# Mutational analysis of a nanobody designed against a YcfA family protein

The target is a YcfA family protein: MPAWKAIKWRELVIFLKEAGFEGPYSGGKHQYLVKGELKLTIPNPHEADISIGLLSKILKQAHISRDEWEKL

The starting binder is a nanobody, numbered sequentially rather than by an antibody scheme: QVQLQESGGGLVQAGGSLRLSCAASGSISSGDDVGWYRQAPGKQRELVAAIFKGDGTSYANSVKGRFTISRDNAANTVYLQMNSLKPEDTAVYYCNVLIRRRRRKIDEYWGQGTQVTVSS

Computed backbone of the complex, before any changes:
Amino acid sequence: MPAWKAIKWRELVIFLKEAGFEGPYSGGKHQYLVKGELKLTIPNPHEADISIGLLSKILKQAHISRDEWEKL
Amino acid sequence: QVQLQESGGGLVQAGGSLRLSCAASGSISSGDDVGWYRQAPGKQRELVAAIFKGDGTSYANSVKGRFTISRDNAANTVYLQMNSLKPEDTAVYYCNVLIRRRRRKIDEYWGQGTQVTVSS
């Protein structure tokens, strides 16, 4: 089975927008994207990769399955 | 292949303004994702501003309210308007373009950089 792959912050945003999210928007200490009534919190931009653990949590909150993610 | 050329840097007094431009050549689409980075001597490069397809934007906290990223799709150019400049903004500024090629593939391109120097 392919494993989750770490990605950069700007790449995460690109893929989420292709999955139908809008944004990013600033929410104080965090940024967020929206899809319908779903508000998805993501970290502020930084140079370091988004860890595999954090990515998994974000995708669960986004209701994006592993199959959907890998097709992006 | 994409080539990026930054311009608009220079010397400016604190409190002043500059507008940086990033002109792209080659096959770049006007809907691609563009970021401005800066690097001061002895410091790590940092993302300053980003603009995404659909015109969502994001800024580093240190520049919010002072800097504005924008694009002109007809000119294939992205701008960074820098107002209320501080000596701490002194750095080489780099344009960076991310291009989605296909599933899971994003290509990254860098410009050569333009120097911004803010004197007190």

All structures and binding outcomes described here are computed, and none is measured experimentally.

## 1. Glycine 35 to serine, arginine 100 to glycine

Changing binder glycine 35 to serine and arginine 100 to glycine is predicted to reduce affinity. In the starting design, Gly35 grazes target Arg10, and Arg100 rests against target Phe15 and Glu18. The mutant cannot be placed reliably, and the two effects cannot be separated. The starting sequence remains the working design, on which subsequent mutants are built.

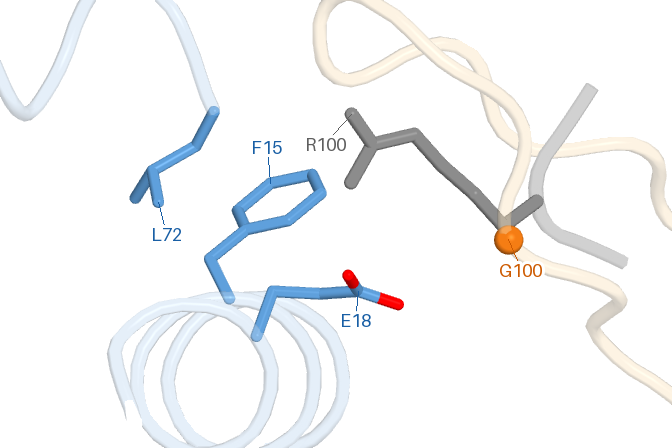
Arginine 100 to glycine, with the old side chain gray, the new residue orange, and target Phe15, Glu18 and Leu72 blue. Dashes in these pictures mark polar contacts in a single prediction; a bond that most other predictions lack is treated as absent in the text.

## 2. Arginine 103 to asparagine

For the binder carrying arginine 103 to asparagine, predicted association is on par with the working design. Arg103, in the CDR3 loop, lies against target Lys71 and Leu72, whereas asparagine makes no persistent contact. These contacts therefore seem dispensable. The mutation is not kept.

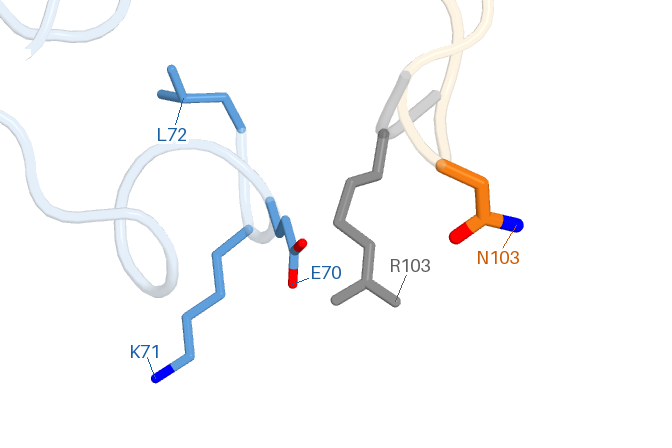
Arginine 103 to asparagine, with target Glu70, Lys71 and Leu72.

## 3. Aspartate 33 to threonine

The binder is changed from aspartate 33 to threonine, and predicted binding is essentially unchanged. Both residues contact target Ile14. Binder residues 33 and 96 lose backbone hydrogen bonds to target Arg10, but binder Glu108 gains a salt bridge to it, which may compensate. Asp33 stays.

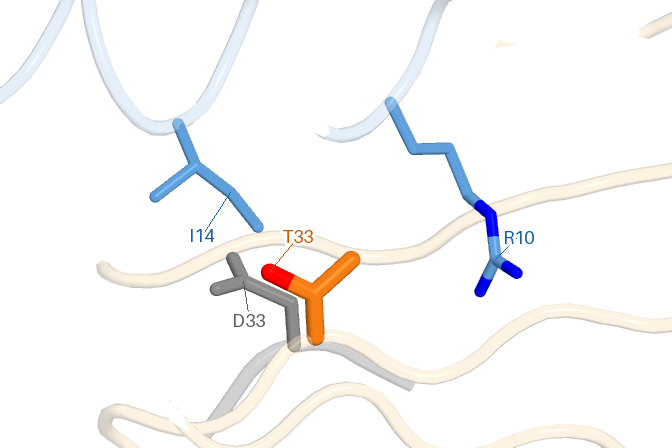
Aspartate 33 to threonine, with target Arg10 and Ile14.

## 4. Glycine 35 to glutamate, arginine 103 to histidine

Taken together, glycine 35 to glutamate and arginine 103 to histidine are predicted to disfavor binding strongly. The original residues sit by target Arg10 and by the target's C-terminus, respectively. No dependable bound structure emerges to show what the replacements do, and both are discarded.

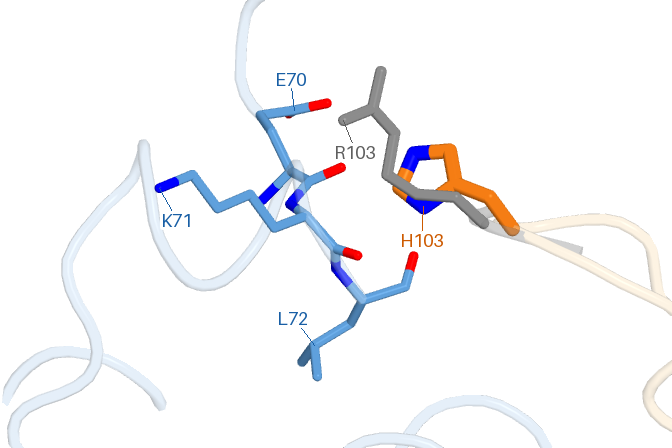
Arginine 103 to histidine, with target Glu70, Lys71 and Leu72.

## 5. Lysine 53 to methionine, glycine 56 to methionine

Computationally, the binder carrying lysine 53 to methionine and glycine 56 to methionine binds far less favorably than the working design. In CDR2, Lys53 makes a backbone hydrogen bond to target Lys17, and Gly56 skims target Gly23 and Pro24. The mutant's placement is uncertain. Added bulk or an altered loop shape could be responsible, and neither mutation is kept.

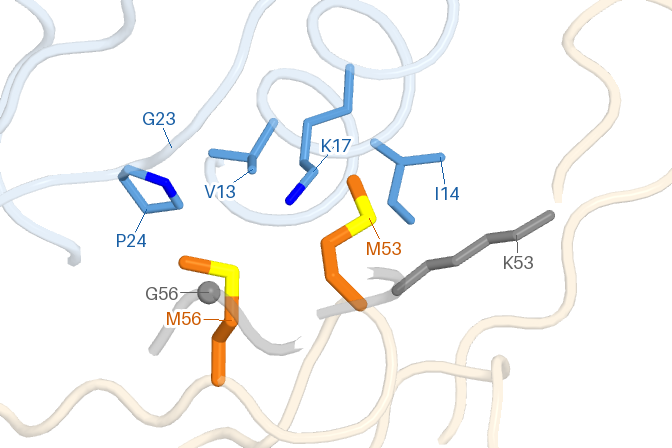
Lysine 53 to methionine and glycine 56 to methionine, with target Lys17, Gly23 and Pro24.

## 6. Glycine 35 to glutamate

Glycine 35 to glutamate is predicted to be a strongly affinity-reducing change. A carboxylate might seem a natural partner for nearby target Arg10, yet no reliable complex results, perhaps because there is no room for it. This mutation alone could account for the decline of mutant 4. Gly35 stays.

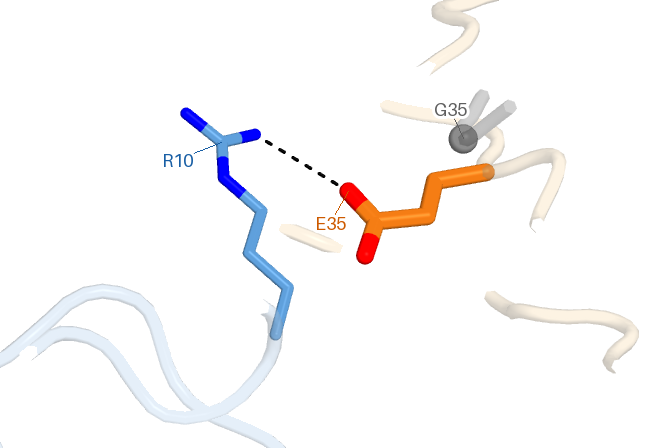
Glycine 35 to glutamate, with target Arg10.

## 7. Alanine 50 to glutamine, arginine 100 to leucine

With alanine 50 to glutamine and arginine 100 to leucine, modelled association is disfavored relative to the working design. Ala50 only brushes target Arg10, while glutamine presses against it and Trp9. Leu100 retains contact with target Phe15 and Glu18 and adds Ile14. Binder Asp33 gains a salt bridge to target Arg10, but binder Phe52 loses contact with that residue. Crowding there, or the loss of positive charge beside Glu18, may outweigh the gains. The pair is dropped.

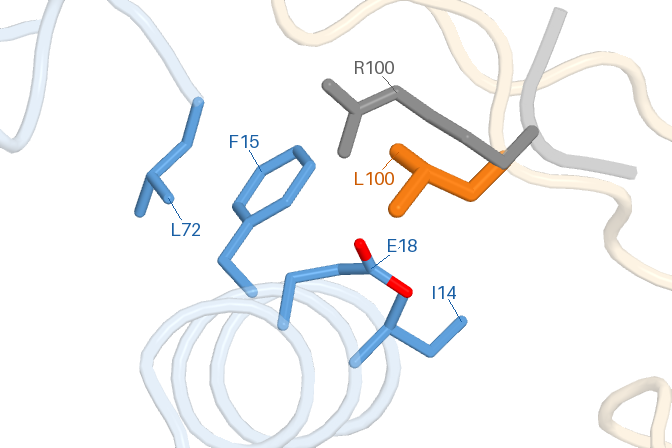
Arginine 100 to leucine, with target Ile14, Phe15 and Glu18.

## 8. Valine 34 to threonine, arginine 102 to glycine

Two changes are made, valine 34 to threonine and arginine 102 to glycine, and predicted binding improves. Residue 34 remains in marginal contact with target Arg10, residue 102 has no lasting contact in either form, and binder Arg100 loses its packing against target Phe15. The contacts do not explain the gain. Both mutations enter the working design.

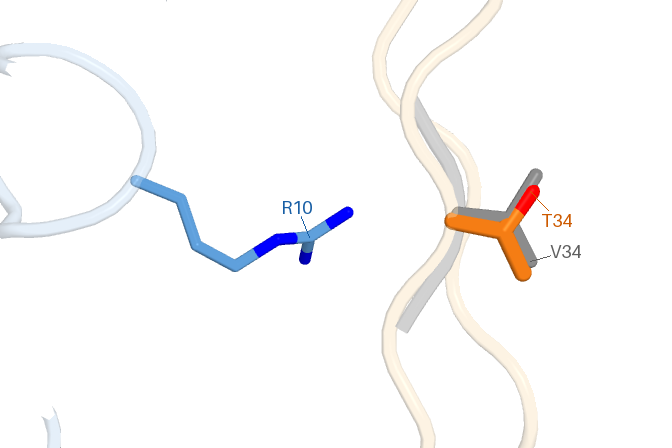
Valine 34 to threonine, with target Arg10.

## 9. Leucine 98 to serine

On its own, leucine 98 to serine is predicted to disfavor binding strongly. Leucine fits against target Arg10 and Ile14, whereas serine offers only a hydrogen bond to Arg10. The lost nonpolar packing is a likely cause, possibly compounded by binder Glu108 approaching the like-charged target Glu11. New contacts from binder Phe52 and Asn61 do not compensate, and Leu98 stays.

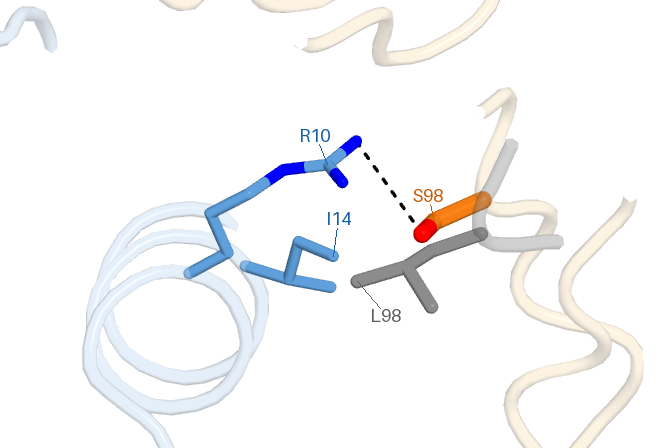
Leucine 98 to serine, with target Arg10 and Ile14.

## 10. Glycine 35 to aspartate, serine 58 to leucine

Computationally, the mutant with glycine 35 to aspartate and serine 58 to leucine binds much less favorably than the working design. Ser58 contacts target Trp9 and forms a hydrogen bond to Gln31 that a leucine side chain cannot supply. Aspartate may also crowd target Arg10, although no trustworthy structure is obtained to check either explanation. Neither mutation is retained.

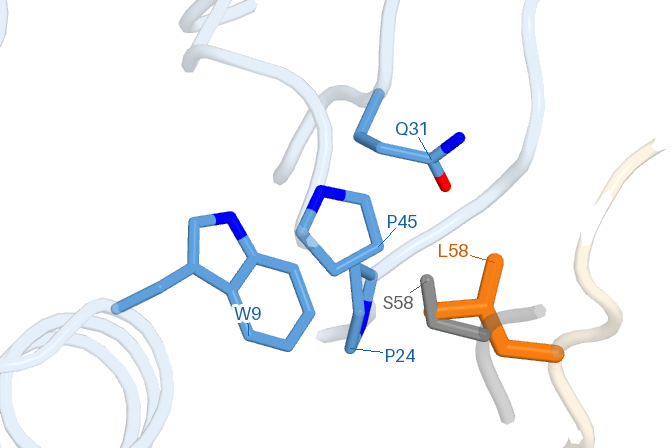
Serine 58 to leucine, with target Trp9, Pro24, Gln31 and Pro45.

## 11. Glycine 35 to tryptophan, arginine 104 to tryptophan

Combining glycine 35 to tryptophan with arginine 104 to tryptophan sharply reduces predicted affinity. Arg104 contacts target Phe15, Glu70 and Leu72 and hydrogen-bonds to the backbone of Trp69 and Leu72. The mutant has no well-defined binding mode. A bulky indole could be disruptive at either site, and both are rejected.

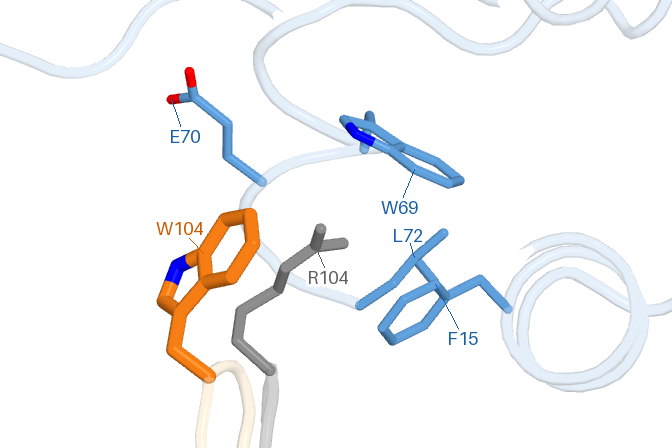
Arginine 104 to tryptophan, superimposed on the earlier design's pose, with target Phe15, Trp69, Glu70 and Leu72.

## 12. Arginine 101 to valine

For the binder carrying arginine 101 to valine, predicted association is favored over the working design. Neither residue consistently touches the target, although binder Phe52 gains contact with target Ile14. The effect is presumably indirect, perhaps through the shape or reduced charge of the arginine-rich CDR3. Val101 is carried forward.

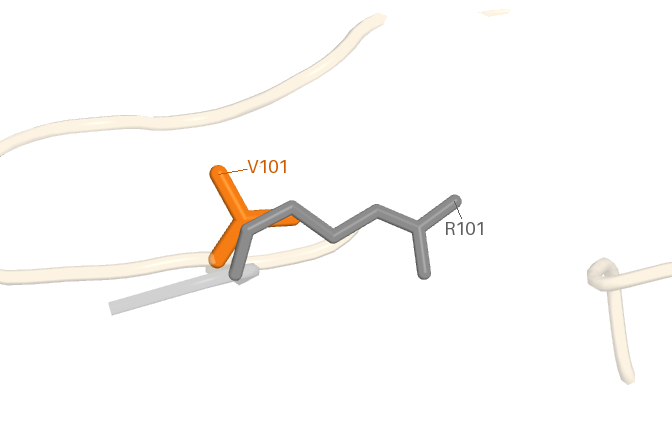
Arginine 101 to valine, with no target residue near enough to be drawn.

## 13. Glycine 35 to valine, arginine 103 to tyrosine

The binder receives glycine 35 to valine and arginine 103 to tyrosine, and predicted binding declines steeply. Tyrosine keeps the contact with target Lys71, adds Leu72 and hydrogen-bonds to the Glu70 backbone. Valine now presses on target Arg10, which loses its hydrogen bond with the binder's Asp33 backbone and its packing with binder Tyr37. This suggests that bulk at position 35 displaces other partners of Arg10. The mutant is discarded.

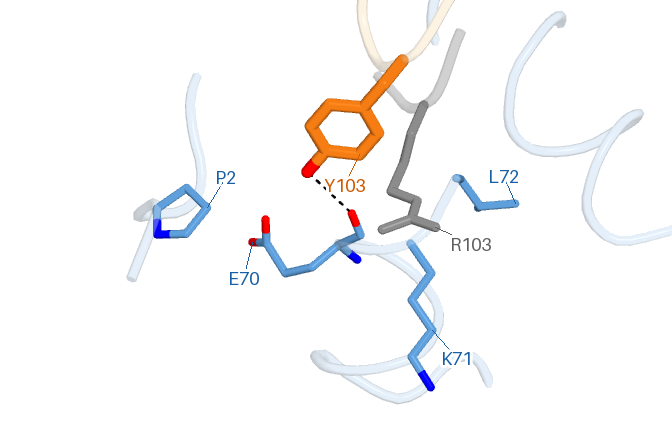
Arginine 103 to tyrosine, with target Glu70, Lys71 and Leu72.

## 14. Phenylalanine 52 to glutamate, arginine 100 to valine

Together, phenylalanine 52 to glutamate and arginine 100 to valine are predicted to weaken binding greatly. Phe52 spans target Trp9, Arg10, Val13, Ile14, Lys17 and Pro24, whereas glutamate only contacts Pro24 and pairs with the charge of Lys17. Valine forfeits the salt bridge from Arg100 to target Glu18. Either loss could matter, and both original residues stay.

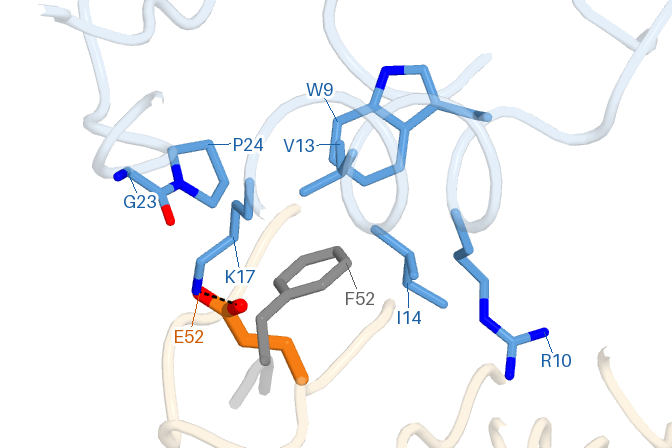
Phenylalanine 52 to glutamate, with target Trp9, Arg10, Val13, Ile14, Lys17 and Pro24.

## 15. Glycine 56 to histidine, leucine 98 to valine

Computationally, the binder with glycine 56 to histidine and leucine 98 to valine binds far less favorably than the working design. Histidine settles against target Gly23 and Tyr25. The shorter valine retains target Ile14 but not Arg10, which also loses packing with binder Tyr37 and Phe52 and a backbone hydrogen bond with binder Asn96. A looser hold on Arg10 is a plausible cause, though neither mutation is isolated. Both are dropped.

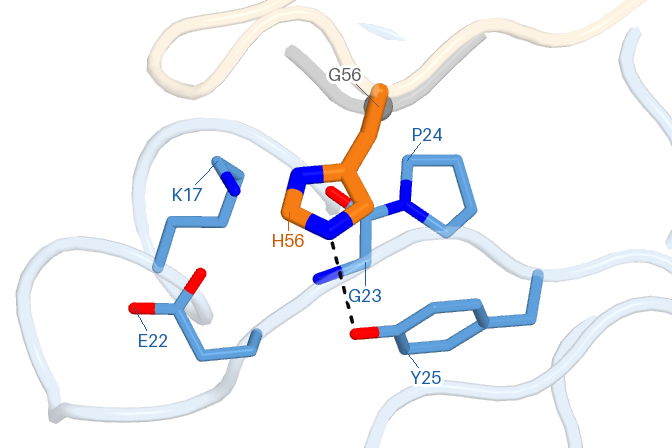
Glycine 56 to histidine, with target Gly23, Pro24 and Tyr25.

## 16. Arginine 104 to glutamine

Arginine 104 to glutamine is predicted to be an affinity-enhancing change. Glutamine gives up packing against target Phe15 and Leu72, keeps Trp69 and Glu70, and adds hydrogen bonds to the backbone of Trp69 and Leu72. Its amide, both a donor and an acceptor, may suit this exposed main chain. Binder Arg100 also regains target Phe15. Gln104 joins the working design.

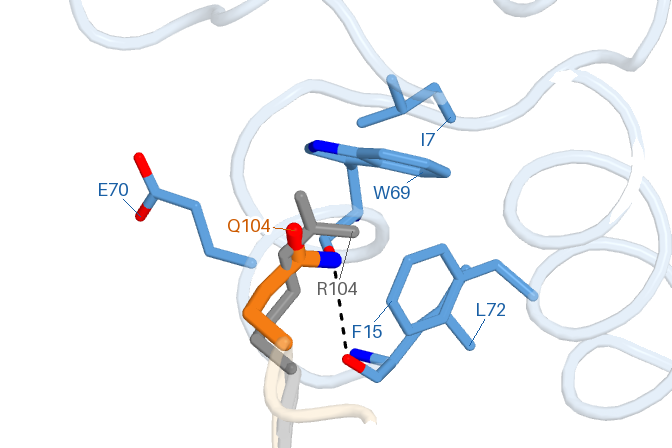
Arginine 104 to glutamine, with target Phe15, Trp69, Glu70 and Leu72.

## 17. Threonine 34 to serine

With threonine 34 to serine, modelled association is comparable to that of the working design. Both residues scarcely reach target Arg10, so the threonine methyl group appears to matter little. Thr34 is retained.

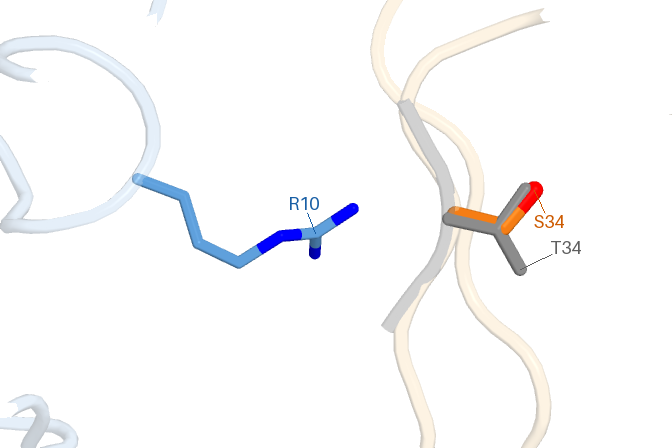
Threonine 34 to serine, with target Arg10.

## 18. Tyrosine 59 to leucine, arginine 100 to glutamate

The mutations are tyrosine 59 to leucine and arginine 100 to glutamate, and the predicted outcome is a large decline in binding. Tyr59 lightly contacts target Gln31 and Pro45, while Arg100 forms a salt bridge with target Glu18. Glutamate could turn that attraction into repulsion, but the mutant cannot be positioned with confidence, and leucine may contribute. Neither is kept.

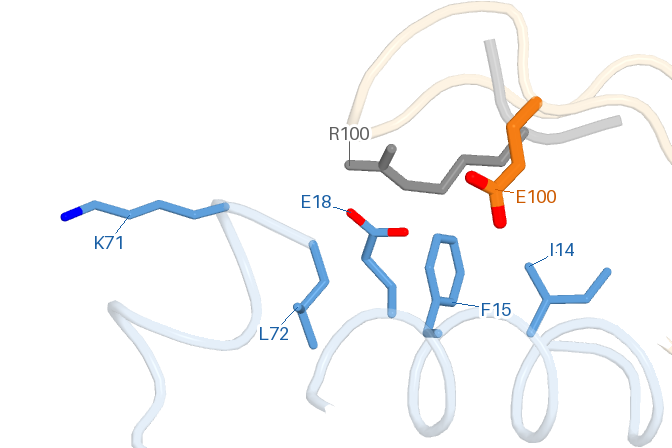
Arginine 100 to glutamate, superimposed on the earlier design's pose, with target Ile14, Phe15 and Glu18.

## 19. Glycine 56 to serine, arginine 103 to isoleucine

Taken together, glycine 56 to serine and arginine 103 to isoleucine appear neutral for predicted binding. Serine adds a hydrogen bond to the backbone of target Gly23, isoleucine preserves the contact with target Lys71, and binder Arg100 loses target Phe15. These changes may be minor or may cancel. The working design is unchanged.

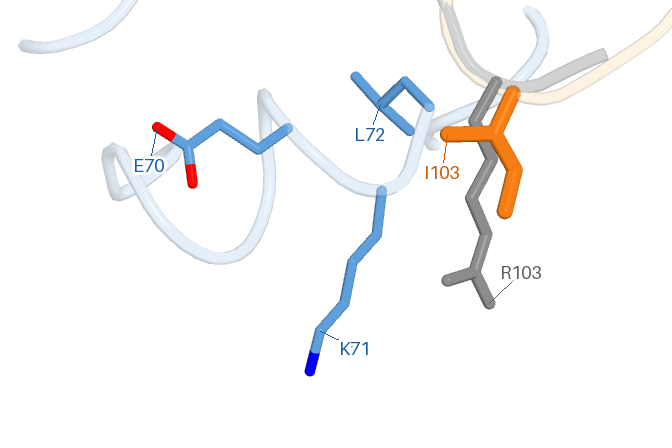
Arginine 103 to isoleucine, with target Glu70, Lys71 and Leu72.

## Resulting design and target preferences

The best design carries valine 34 to threonine, arginine 101 to valine, arginine 102 to glycine and arginine 104 to glutamine. It is predicted to bind far better than the starting design, with a confidently modelled interface.

Its sequence is: QVQLQESGGGLVQAGGSLRLSCAASGSISSGDDTGWYRQAPGKQRELVAAIFKGDGTSYANSVKGRFTISRDNAANTVYLQMNSLKPEDTAVYYCNVLIRVGRQKIDEYWGQGTQVTVSS

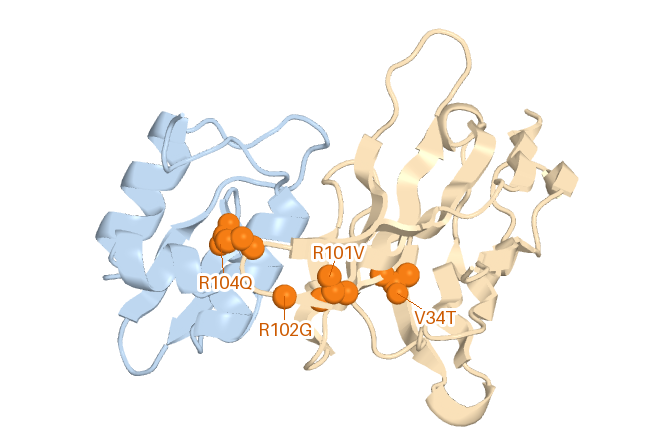
The final complex, with the target pale blue, the binder pale orange and side chains that differ from the start as orange spheres.

The predictions favor a binder that encloses target Arg10 and covers the helix bearing it. Binder Tyr37, Asn96 and the Asp33 backbone supply hydrogen bonds to Arg10. An aromatic residue at binder position 52 and sizeable aliphatic residues at 98 and 106 cover target Trp9, Val13, Ile14 and Phe15. Around this core, the favored design uses Arg100 against target Glu18, a small polar Ser58 against target Gln31, and a neutral amide at 104 against the target's C-terminal backbone. Binder Arg45 and Glu108 add salt bridges to target Glu47 and Lys8, respectively, although neither position is probed by mutation.

Binder position 103 appears tolerant, and the noncontacting arginines at 101 and 102 are not needed. The predictions favor keeping glycine at 35, since every mutant replacing it fares worse, although only glutamate is tested alone. They also argue against shrinking Leu98 and, on the evidence of double mutants, against making position 52 acidic or removing the positive charge at 100.